Scientist: The target is S-adenosylmethionine decarboxylase from a viral metagenome.

Target sequence: MSQLLQGRAVGVHLLVNVYDVPDISLLEYLTCGRPLLDQIVQIMQLHVMAQTGHQFQPKGYTYAYVLSESHFTIHTYPEHRSCYIDLFCCHPEFNPVQAIHLIKRMFHTEHVRYQIVPR

Starting minibinder sequence: GLSEDYELKFFYAIEYKLSDTTSITLVVFKIVKKSDPKVPPAAIAFNVYKKDGKIEYVKGELIKADDPNSIPIDAENAKTFDEIKKAAQDVLDN

Modelled complex:
Amino acid sequence: MSQLLQGRAVGVHLLVNVYDVPDISLLEYLTCGRPLLDQIVQIMQLHVMAQTGHQFQPKGYTYAYVLSESHFTIHTYPEHRSCYIDLFCCHPEFNPVQAIHLIKRMFHTEHVRYQIVPR
Amino acid sequence: GLSEDYELKFFYAIEYKLSDTTSITLVVFKIVKKSDPKVPPAAIAFNVYKKDGKIEYVKGELIKADDPNSIPIDAENAKTFDEIKKAAQDVLDN
């Protein structure tokens, strides 16, 4: 374990690619997906300072939460039943493994690829 | 409540255990405009907090397709499907 890496990291950056989402409405419409995203925020105890998003036509959306110590974003790709999640959190109690398990449960798929990057 | 051009459909429910005795359940309904199905649906979301098998409180929100901000719904007194429909219509009319 390197003290230089620990002393230089300000947080953990979690990147998740989510595939094979069976309920396409979660990826098509911001209104359908937003409640799941909000529940991730609540369960992970993320502190939201601002949030915004965009509903693309005909389908697909981007949503972003500005957190007190970073961000949480999603970009959906309904034509491929996939979405791409970016969660950067500087809170020392942030658990990226818990976040991955929540994402799998909320989007009802085990098919994810992820990277956990110290920043 | 809702006008005849809108249909309220159950969409999704998921329970997450916060502890051995507490849980939160998300229940989501779609509001679909029947005359124009290309309009993205609105949604009503309820978060049901339970402790020891009993509902502690319910928080309800209306989410409109053209507004990222949610609108609170008084869900604590609206426990039936008809009361949920009425609350949704009141928010959509304002």
């Amino acid at each position: 374990m390197s003290q230089l890496l620990q002393g230089r990291a300000v947080g953990v950056h979690l990147l998740v690619n989510v595939y094979d989402v069976p309920d396409i409405s979660l990826l098509e419409y911001l209104t359908c997906g937003r409640p799941l995203l909000d529940q991730i925020v609540q369960i992970m105890q993320l502190h939201v300072m601002a949030q915004t998003g965009h509903q693309f036509q005909p389908k697909g959306y981007t949503y972003a939460y500005v957190l007190s110590e970073s961000h949480f974003t999603i970009h959906t790709y309904p034509e491929h039943r996939s979405c791409y999640i970016d969660l950067f959190c500087c809170h020392p109690e942030f658990n990226p493994v818990q976040a991955i398990h929540l994402i799998k449960r909320m989007f009802h798929t085990e098919h994810v690829r992820y990277q956990i990057v110290p920043r | 409540g809702l006008s005849e051009d809108y249909e309220l459909k159950f969409f999704y429910a998921i329970e997450y255990k916060l502890s051995d005795t507490t849980s939160i359940t998300l229940v989501v309904f779609k509001i679909v405009k029947k005359s124009d199905p290309k309009v993205p649906p609105a949604a009503i979301a309820f978060n049901v907090y339970k402790k020891d098998g009993k509902i502690e409180y319910v928080k309800g929100e209306l989410i409109k397709a053209d507004d990222p901000n949610s609108i609170p719904i008084d869900a604590e007194n609206a426990k039936t499907f008809d009361e949920i429909k009425k609350a949704a219509q009141d928010v959509l009319d304002n």

Colleague: Every structure and binding outcome here is predicted by modelling, not measured.

Scientist: What does P40V do? The binder's Pro40 sits in a loop against target Tyr29 and Gln55.

Colleague: Predicted binding is essentially unchanged, so the start remains the baseline. Valine touches target Tyr29 and Cys32, and its backbone hydrogen-bonds to Thr31, while binder Pro41 loses its own bond to that residue. The loop seems to trade comparable contacts.

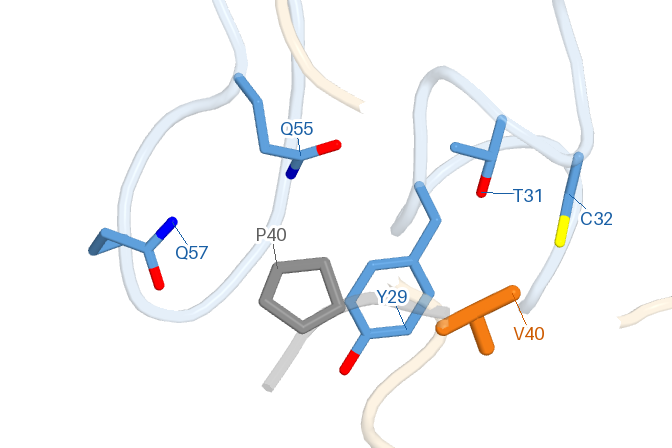
P40V, with the old side chain gray, the new one orange, and target Tyr29, Thr31, Cys32 and Gln55 blue. These views use one predicted model apiece and draw its polar contacts as dashes; only those that persist from model to model count as bonds in the text.

Scientist: And V28W? Binder Val28, on the second strand, rests on target Pro35.

Colleague: The variant is a poorer predicted binder and is dropped. Tryptophan touches target Pro35 and Leu36 and hydrogen-bonds to the Cys32 backbone, but binder Tyr12 loses its bond to the backbone of target Met106. The large ring may disturb its neighbours.

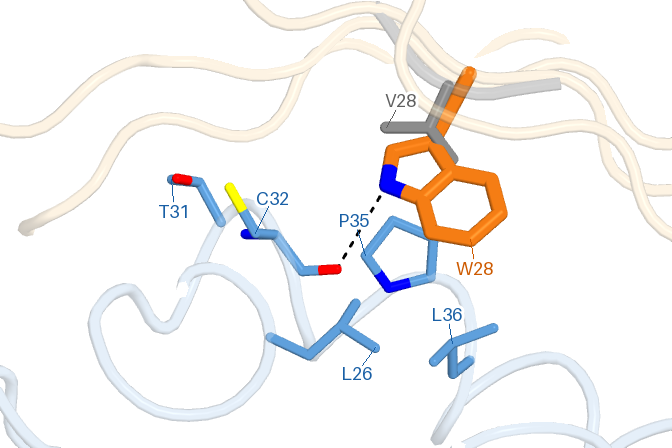
V28W beside target Cys32, Pro35 and Leu36.

Scientist: What about I63D, on the fourth strand, where isoleucine lies against target Thr31 and Pro35?

Colleague: Predicted binding is greatly reduced, and isoleucine stays. The complex cannot be modelled reliably, so new contacts are unknown. Putting a charge against the target's nonpolar proline ring probably costs both packing and hydration.

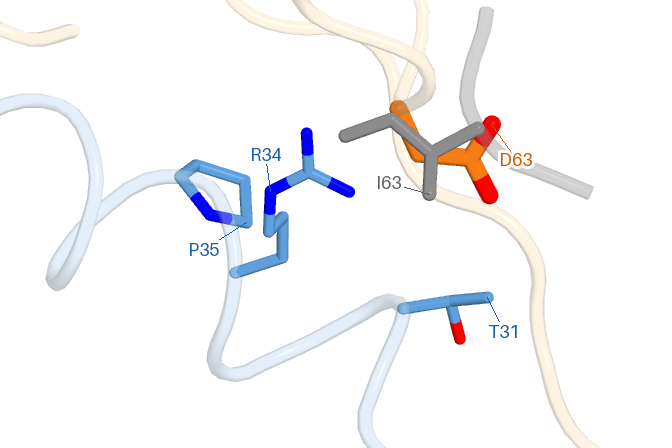
I63D with target Thr31, Arg34 and Pro35.

Scientist: F11L changes the first strand, where phenylalanine touches target Asp23, Ser25, Leu26 and Cys32. How does it fare?

Colleague: Predicted binding is improved, and F11L enters the baseline. Leucine keeps target Ser25 and Cys32. Binder Tyr12 leaves target Met106 and His108 to hydrogen-bond with the Cys32 backbone, while binder Ile14 meets target His108. A smaller, still hydrophobic side chain may let the strand settle more comfortably.

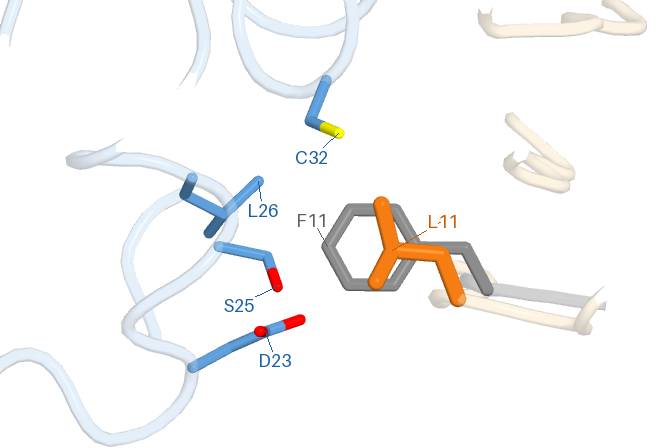
F11L near target Asp23, Ser25, Leu26 and Cys32.

Scientist: What about K30V, P41I and A43W together? Binder Lys30 grazes target Ser25 and Cys32. On the binder's third strand, Pro41 touches target Tyr29 and bonds through its backbone to Thr31, which binder Ala43 also contacts.

Colleague: The predicted effect is strongly negative, and none is kept. No dependable bound arrangement emerges. Tryptophan may be too large for alanine's space, but the three substitutions cannot be separated.

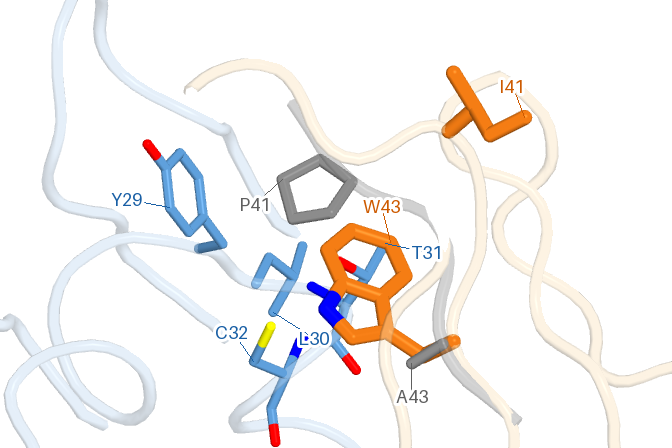
A43W and P41I laid onto the baseline's pose, with target Tyr29, Leu30, Thr31 and Cys32.

Scientist: And I24V, L26F and Y49K? Binder Ile24 skims target Gln39, Gln42 and Ile43; binder Leu26 sits against target Pro35, Leu36 and Gln39; and binder Tyr49 hydrogen-bonds to target Gln42.

Colleague: This is a much poorer predicted binder, so the baseline holds. Valine no longer reaches target Ile43, phenylalanine loses target Leu36, and lysine makes no lasting contact. The sheet probably fits this target helix less well, though no single substitution can be blamed.

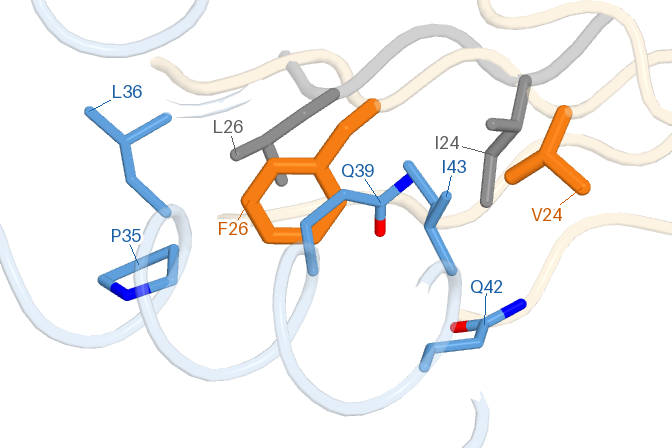
L26F and I24V facing target Pro35, Leu36, Gln39, Gln42 and Ile43.

Scientist: How about Y12F, Y16G and K30I? Binder Tyr12 touches target Leu26 and bonds to the Cys32 backbone, binder Tyr16 lies against target Ile43 and Leu102, and binder Lys30 has only its light contacts.

Colleague: Predicted binding is sharply reduced, and the variant is set aside. Phenylalanine touches target Leu26 and Leu36 but lacks the hydroxyl for that bond. Glycine only brushes target Gln39 and Ile43, and isoleucine grazes target Cys32. Losing both a hydrogen bond and an aromatic ring plausibly outweighs the contacts gained elsewhere.

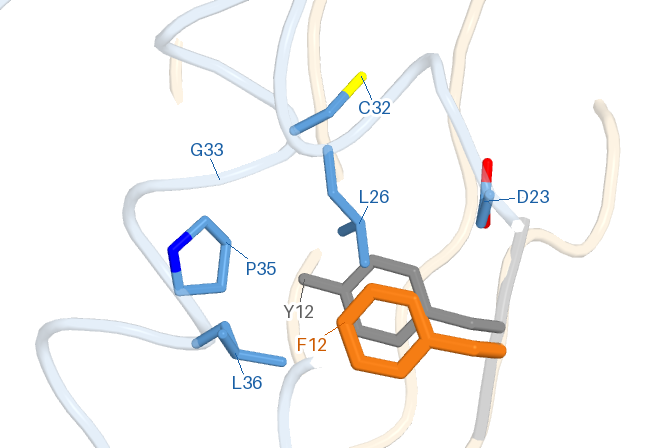
Y12F among target Leu26, Cys32, Pro35 and Leu36.

Scientist: What does E4K do, in a binder loop with no stable target contact?

Colleague: Predicted binding is about the same, and the baseline stands. Lysine makes no stable contact either, which probably explains why reversing the charge matters little.

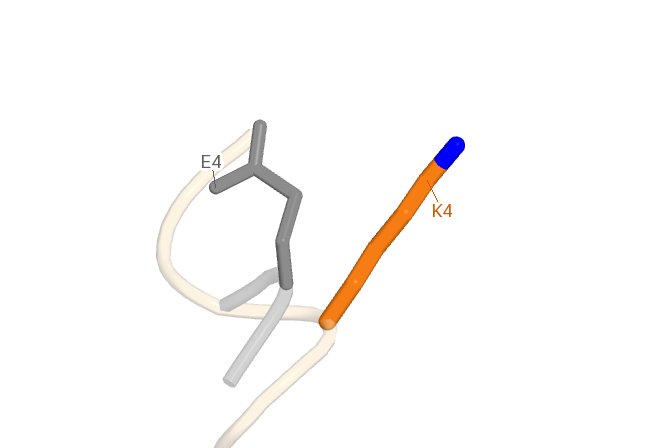
E4K, with no target residue close enough to draw.

Scientist: And E15P, S35D and A42M? The backbone of binder Glu15 bonds to target Arg105, binder Ser35 has no lasting partner, and binder Ala42 grazes target Thr31.

Colleague: The predicted effect is neutral, so they are not adopted. Proline preserves the backbone bond, aspartate stays unengaged, and methionine still just brushes target Thr31. These contacts seem to depend little on the side chains.

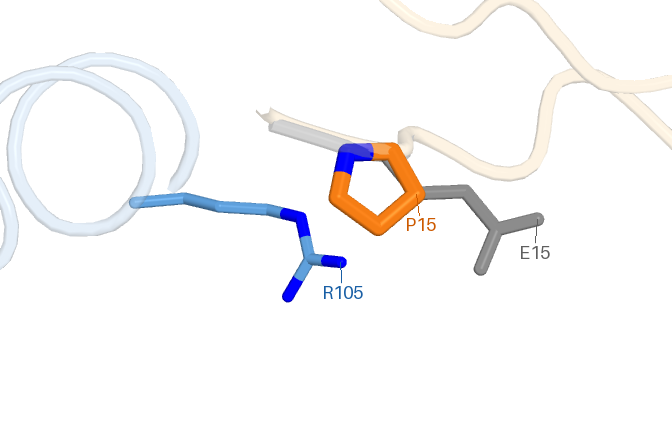
E15P next to target Arg105.

Scientist: What about A42G alone, at that same glancing contact with target Thr31?

Colleague: Predicted binding is effectively unchanged, as is the baseline. Glycine keeps the faint contact, suggesting that alanine's methyl group contributes little.

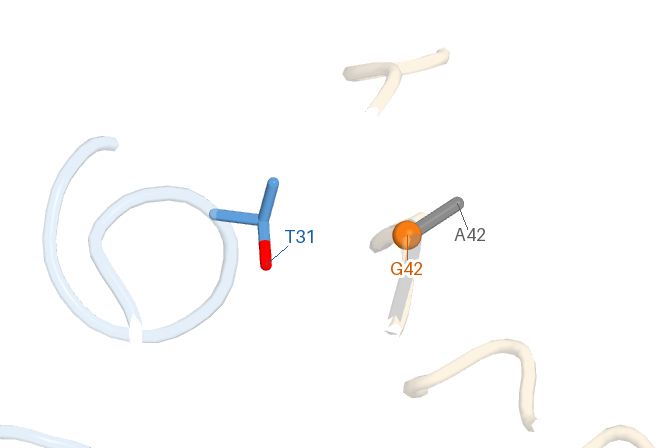
A42G beside target Thr31.

Scientist: What happens with E4K, P41V and A42M? Binder Glu4 is unengaged, Pro41 has its packing on target Tyr29 and backbone bond to Thr31, and binder Ala42 skims that threonine.

Colleague: The variant is a better predicted binder, and all three join F11L in the baseline. Lysine remains free, while valine and methionine only graze target Thr31. Binder Pro40 now lies against target Thr31 and Cys32, and binder Asn47 bonds to target Gln42, although binder Ile63 and Pro68 each lose a contact. Replacing a rigid proline may let the adjoining loop reseat, but P41V is not isolated here.

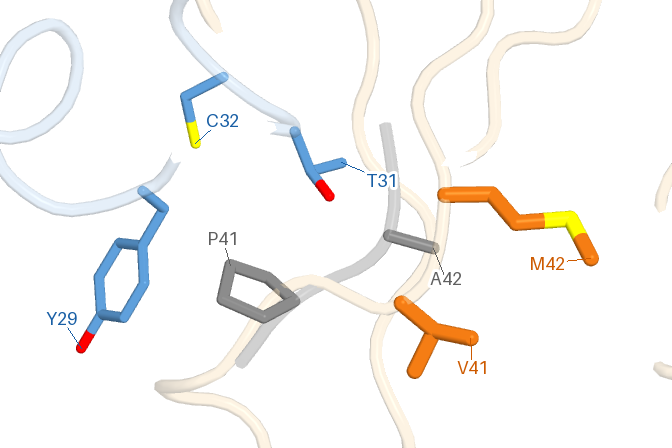
P41V and A42M with target Tyr29, Thr31 and Cys32.

Scientist: And D20E, V41P and D67N? Binder Asp20 has no stable contact, Val41 brushes target Thr31, and the backbone of binder Asp67 bonds to target Arg34.

Colleague: Predicted binding is reduced, so none carries forward. Glutamate stays free, and asparagine loses the bond. Proline regains its old contacts, but the recent gains at binder Pro40 and Asn47 disappear. That fits a preference for valine at position 41, though D67N could also contribute.

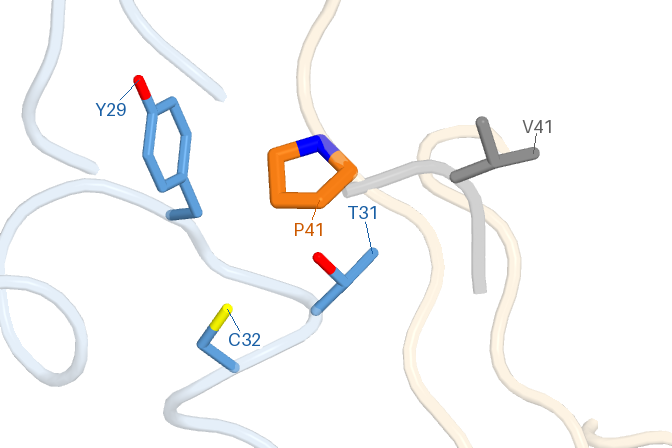
V41P near target Tyr29, Thr31 and Cys32.

Scientist: What about A65V? This binder loop alanine hydrogen-bonds through its backbone to target Arg34.

Colleague: The predicted effect is negative, and alanine stays. Valine reaches target Thr31 and Gln55, but binder positions 65 and 67 lose their backbone bonds to target Arg34, while binder Pro68 gains one. The added bulk probably shifts the loop around the arginine.

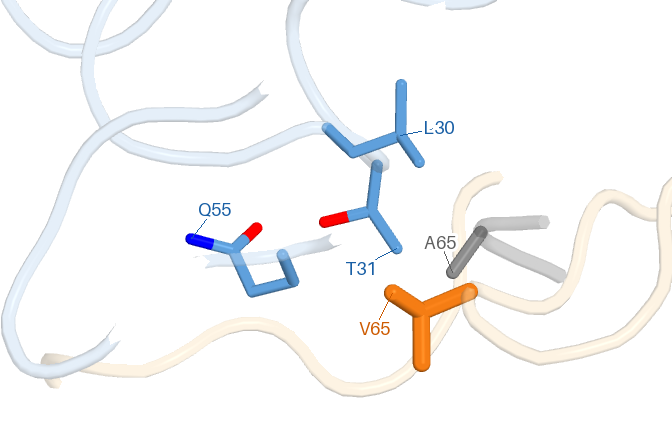
A65V with target Leu30, Thr31 and Gln55.

Scientist: How do Y12N, Y16M and A45E fare? Binder Tyr12 engages target Leu26 and Cys32, binder Tyr16 covers target Ile43 and Leu102, and binder Ala45 meets target Pro35.

Colleague: They give a far poorer predicted binder, with no trustworthy placement on the target, and are discarded. Removing two aromatic rings and putting a charge beside target Pro35 could each be costly.

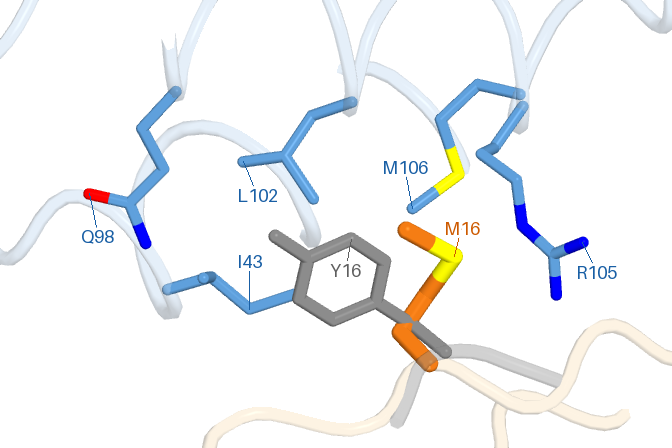
Y16M near target Ile43, Gln98, Leu102 and Met106.

Scientist: And N47L, A65L and D66N? Binder Asn47 bonds to target Gln42, binder Ala65 to target Arg34, and binder Asp66 skims target Leu30, Arg34, Gly53 and Tyr63.

Colleague: Predicted binding is reduced, leaving the baseline in place. Binder Leu47 touches target Gln39, binder Leu65 meets target Thr31 and Gln55, and binder Asn66 bonds to the target's Gln55 backbone. These may not repay the lost hydrogen bonds from binder positions 47, 49 and 65.

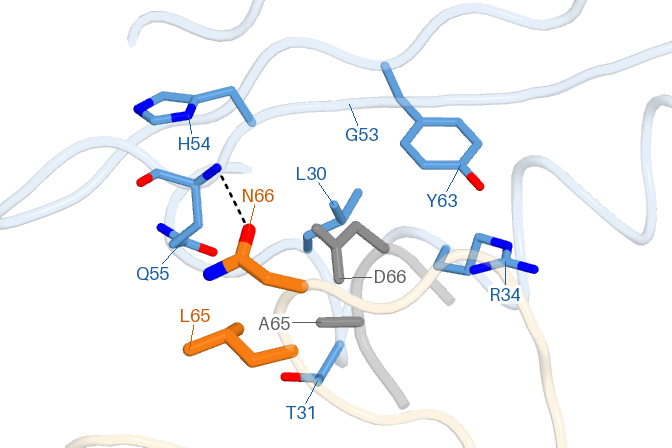
A65L and D66N among target Leu30, Thr31, Arg34 and Gln55.

Scientist: What about L11V, I14L and K64M? Binder Leu11 contacts target Cys32, binder Ile14 contacts target Met106, and binder Lys64 grazes target Arg34.

Colleague: This variant is a poorer predicted binder and is not kept. Valine and leucine retain those partners, and methionine brushes target Thr31. Binder Ile24, Pro40 and Asn47 lose contacts while others gain some, so the cause is unclear.

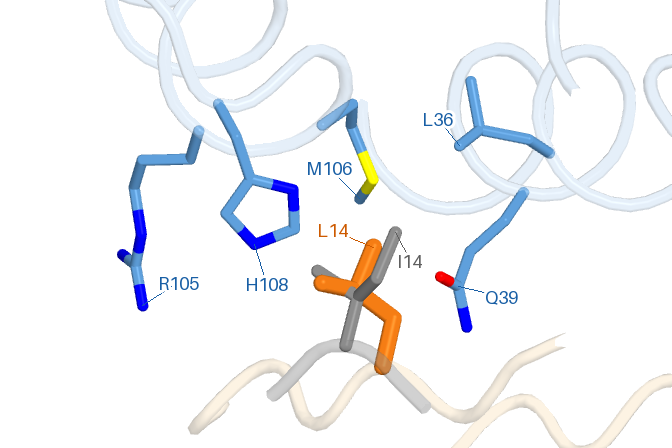
I14L beside target Arg105, Met106 and His108.

Scientist: What does A65T do, where alanine's backbone bonds to target Arg34?

Colleague: Its predicted effect is negative, so alanine remains. Threonine only skims target Leu30 and Thr31, and the bonds to target Arg34 rearrange as they do with valine. Since polar and nonpolar replacements both fall short, size is the likelier problem.

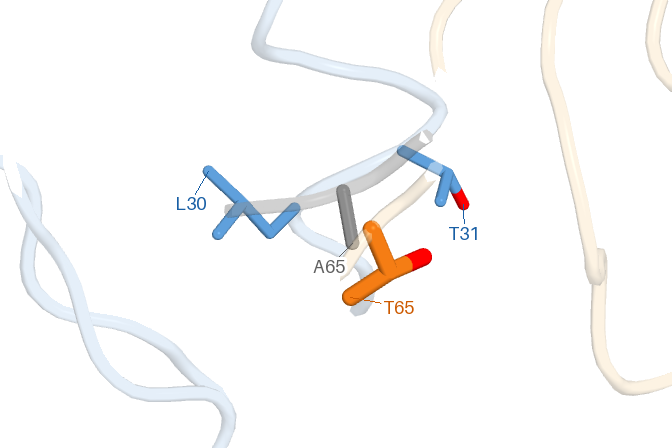
A65T next to target Leu30 and Thr31.

Scientist: And I24P, A43L and D67S? Binder Ile24 rests on target Ile43, binder Ala43 on target Thr31, and binder Asp67 has its backbone bond to target Arg34.

Colleague: Predicted binding is greatly reduced, and the baseline stays. There is no reliable complex to inspect. Proline may disrupt the second strand, and leucine may crowd target Thr31, but neither effect is isolated.

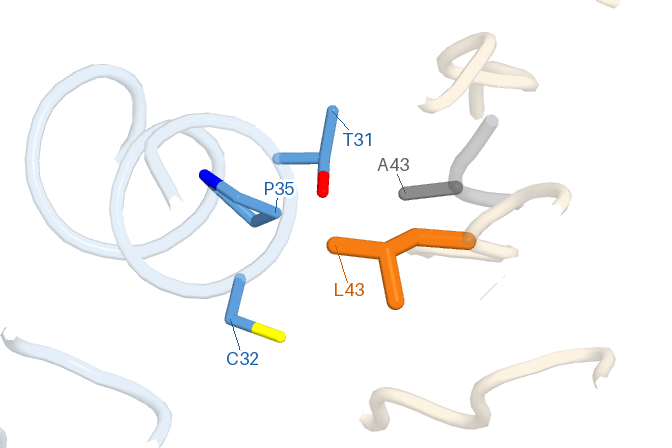
A43L with target Thr31, Cys32 and Pro35.

Scientist: Which design comes out best overall?

Colleague: The one carrying E4K, F11L, P41V and A42M. It is a far better predicted binder than the start, with a confidently modelled interface.

Final sequence: GLSKDYELKFLYAIEYKLSDTTSITLVVFKIVKKSDPKVPVMAIAFNVYKKDGKIEYVKGELIKADDPNSIPIDAENAKTFDEIKKAAQDVLDN

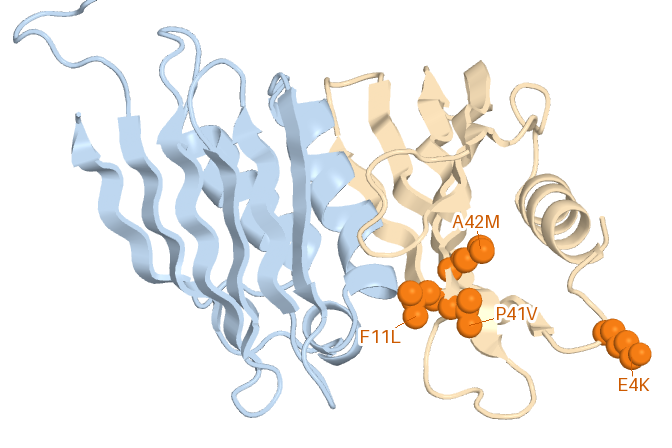
The final complex, with the target pale blue, the binder pale orange, and side chains that differ from the start as orange spheres.

Scientist: So what does this target want from a binder?

Colleague: The predictions favor a sheet laying compact hydrophobic side chains against the target's helices. Binder Leu26, Val28, Ala45 and Ile63 surround target Pro35, and binder Ala43 fits against target Thr31. On the binder's first strand, leucine is preferred to phenylalanine at position 11, Tyr12 offers a hydroxyl to the target's Cys32 backbone, and Tyr16 spans target Ile43 and Leu102.

Polar contacts border that core: binder Asn47 and Tyr49 bond to target Gln42, and the backbones of binder Ala65 and Asp67 hold target Arg34. Binder Val41 accompanies closer packing by neighbouring Pro40. Support for that valine, the tyrosines and the sheet alanines comes from combined substitutions, so it is less certain.

The predictions most clearly disfavor aspartate at binder position 63, tryptophan at 28 and larger side chains at 65, while positions 4 and 42 look tolerant. Reaching more target residues is not enough when it costs the contacts already in place.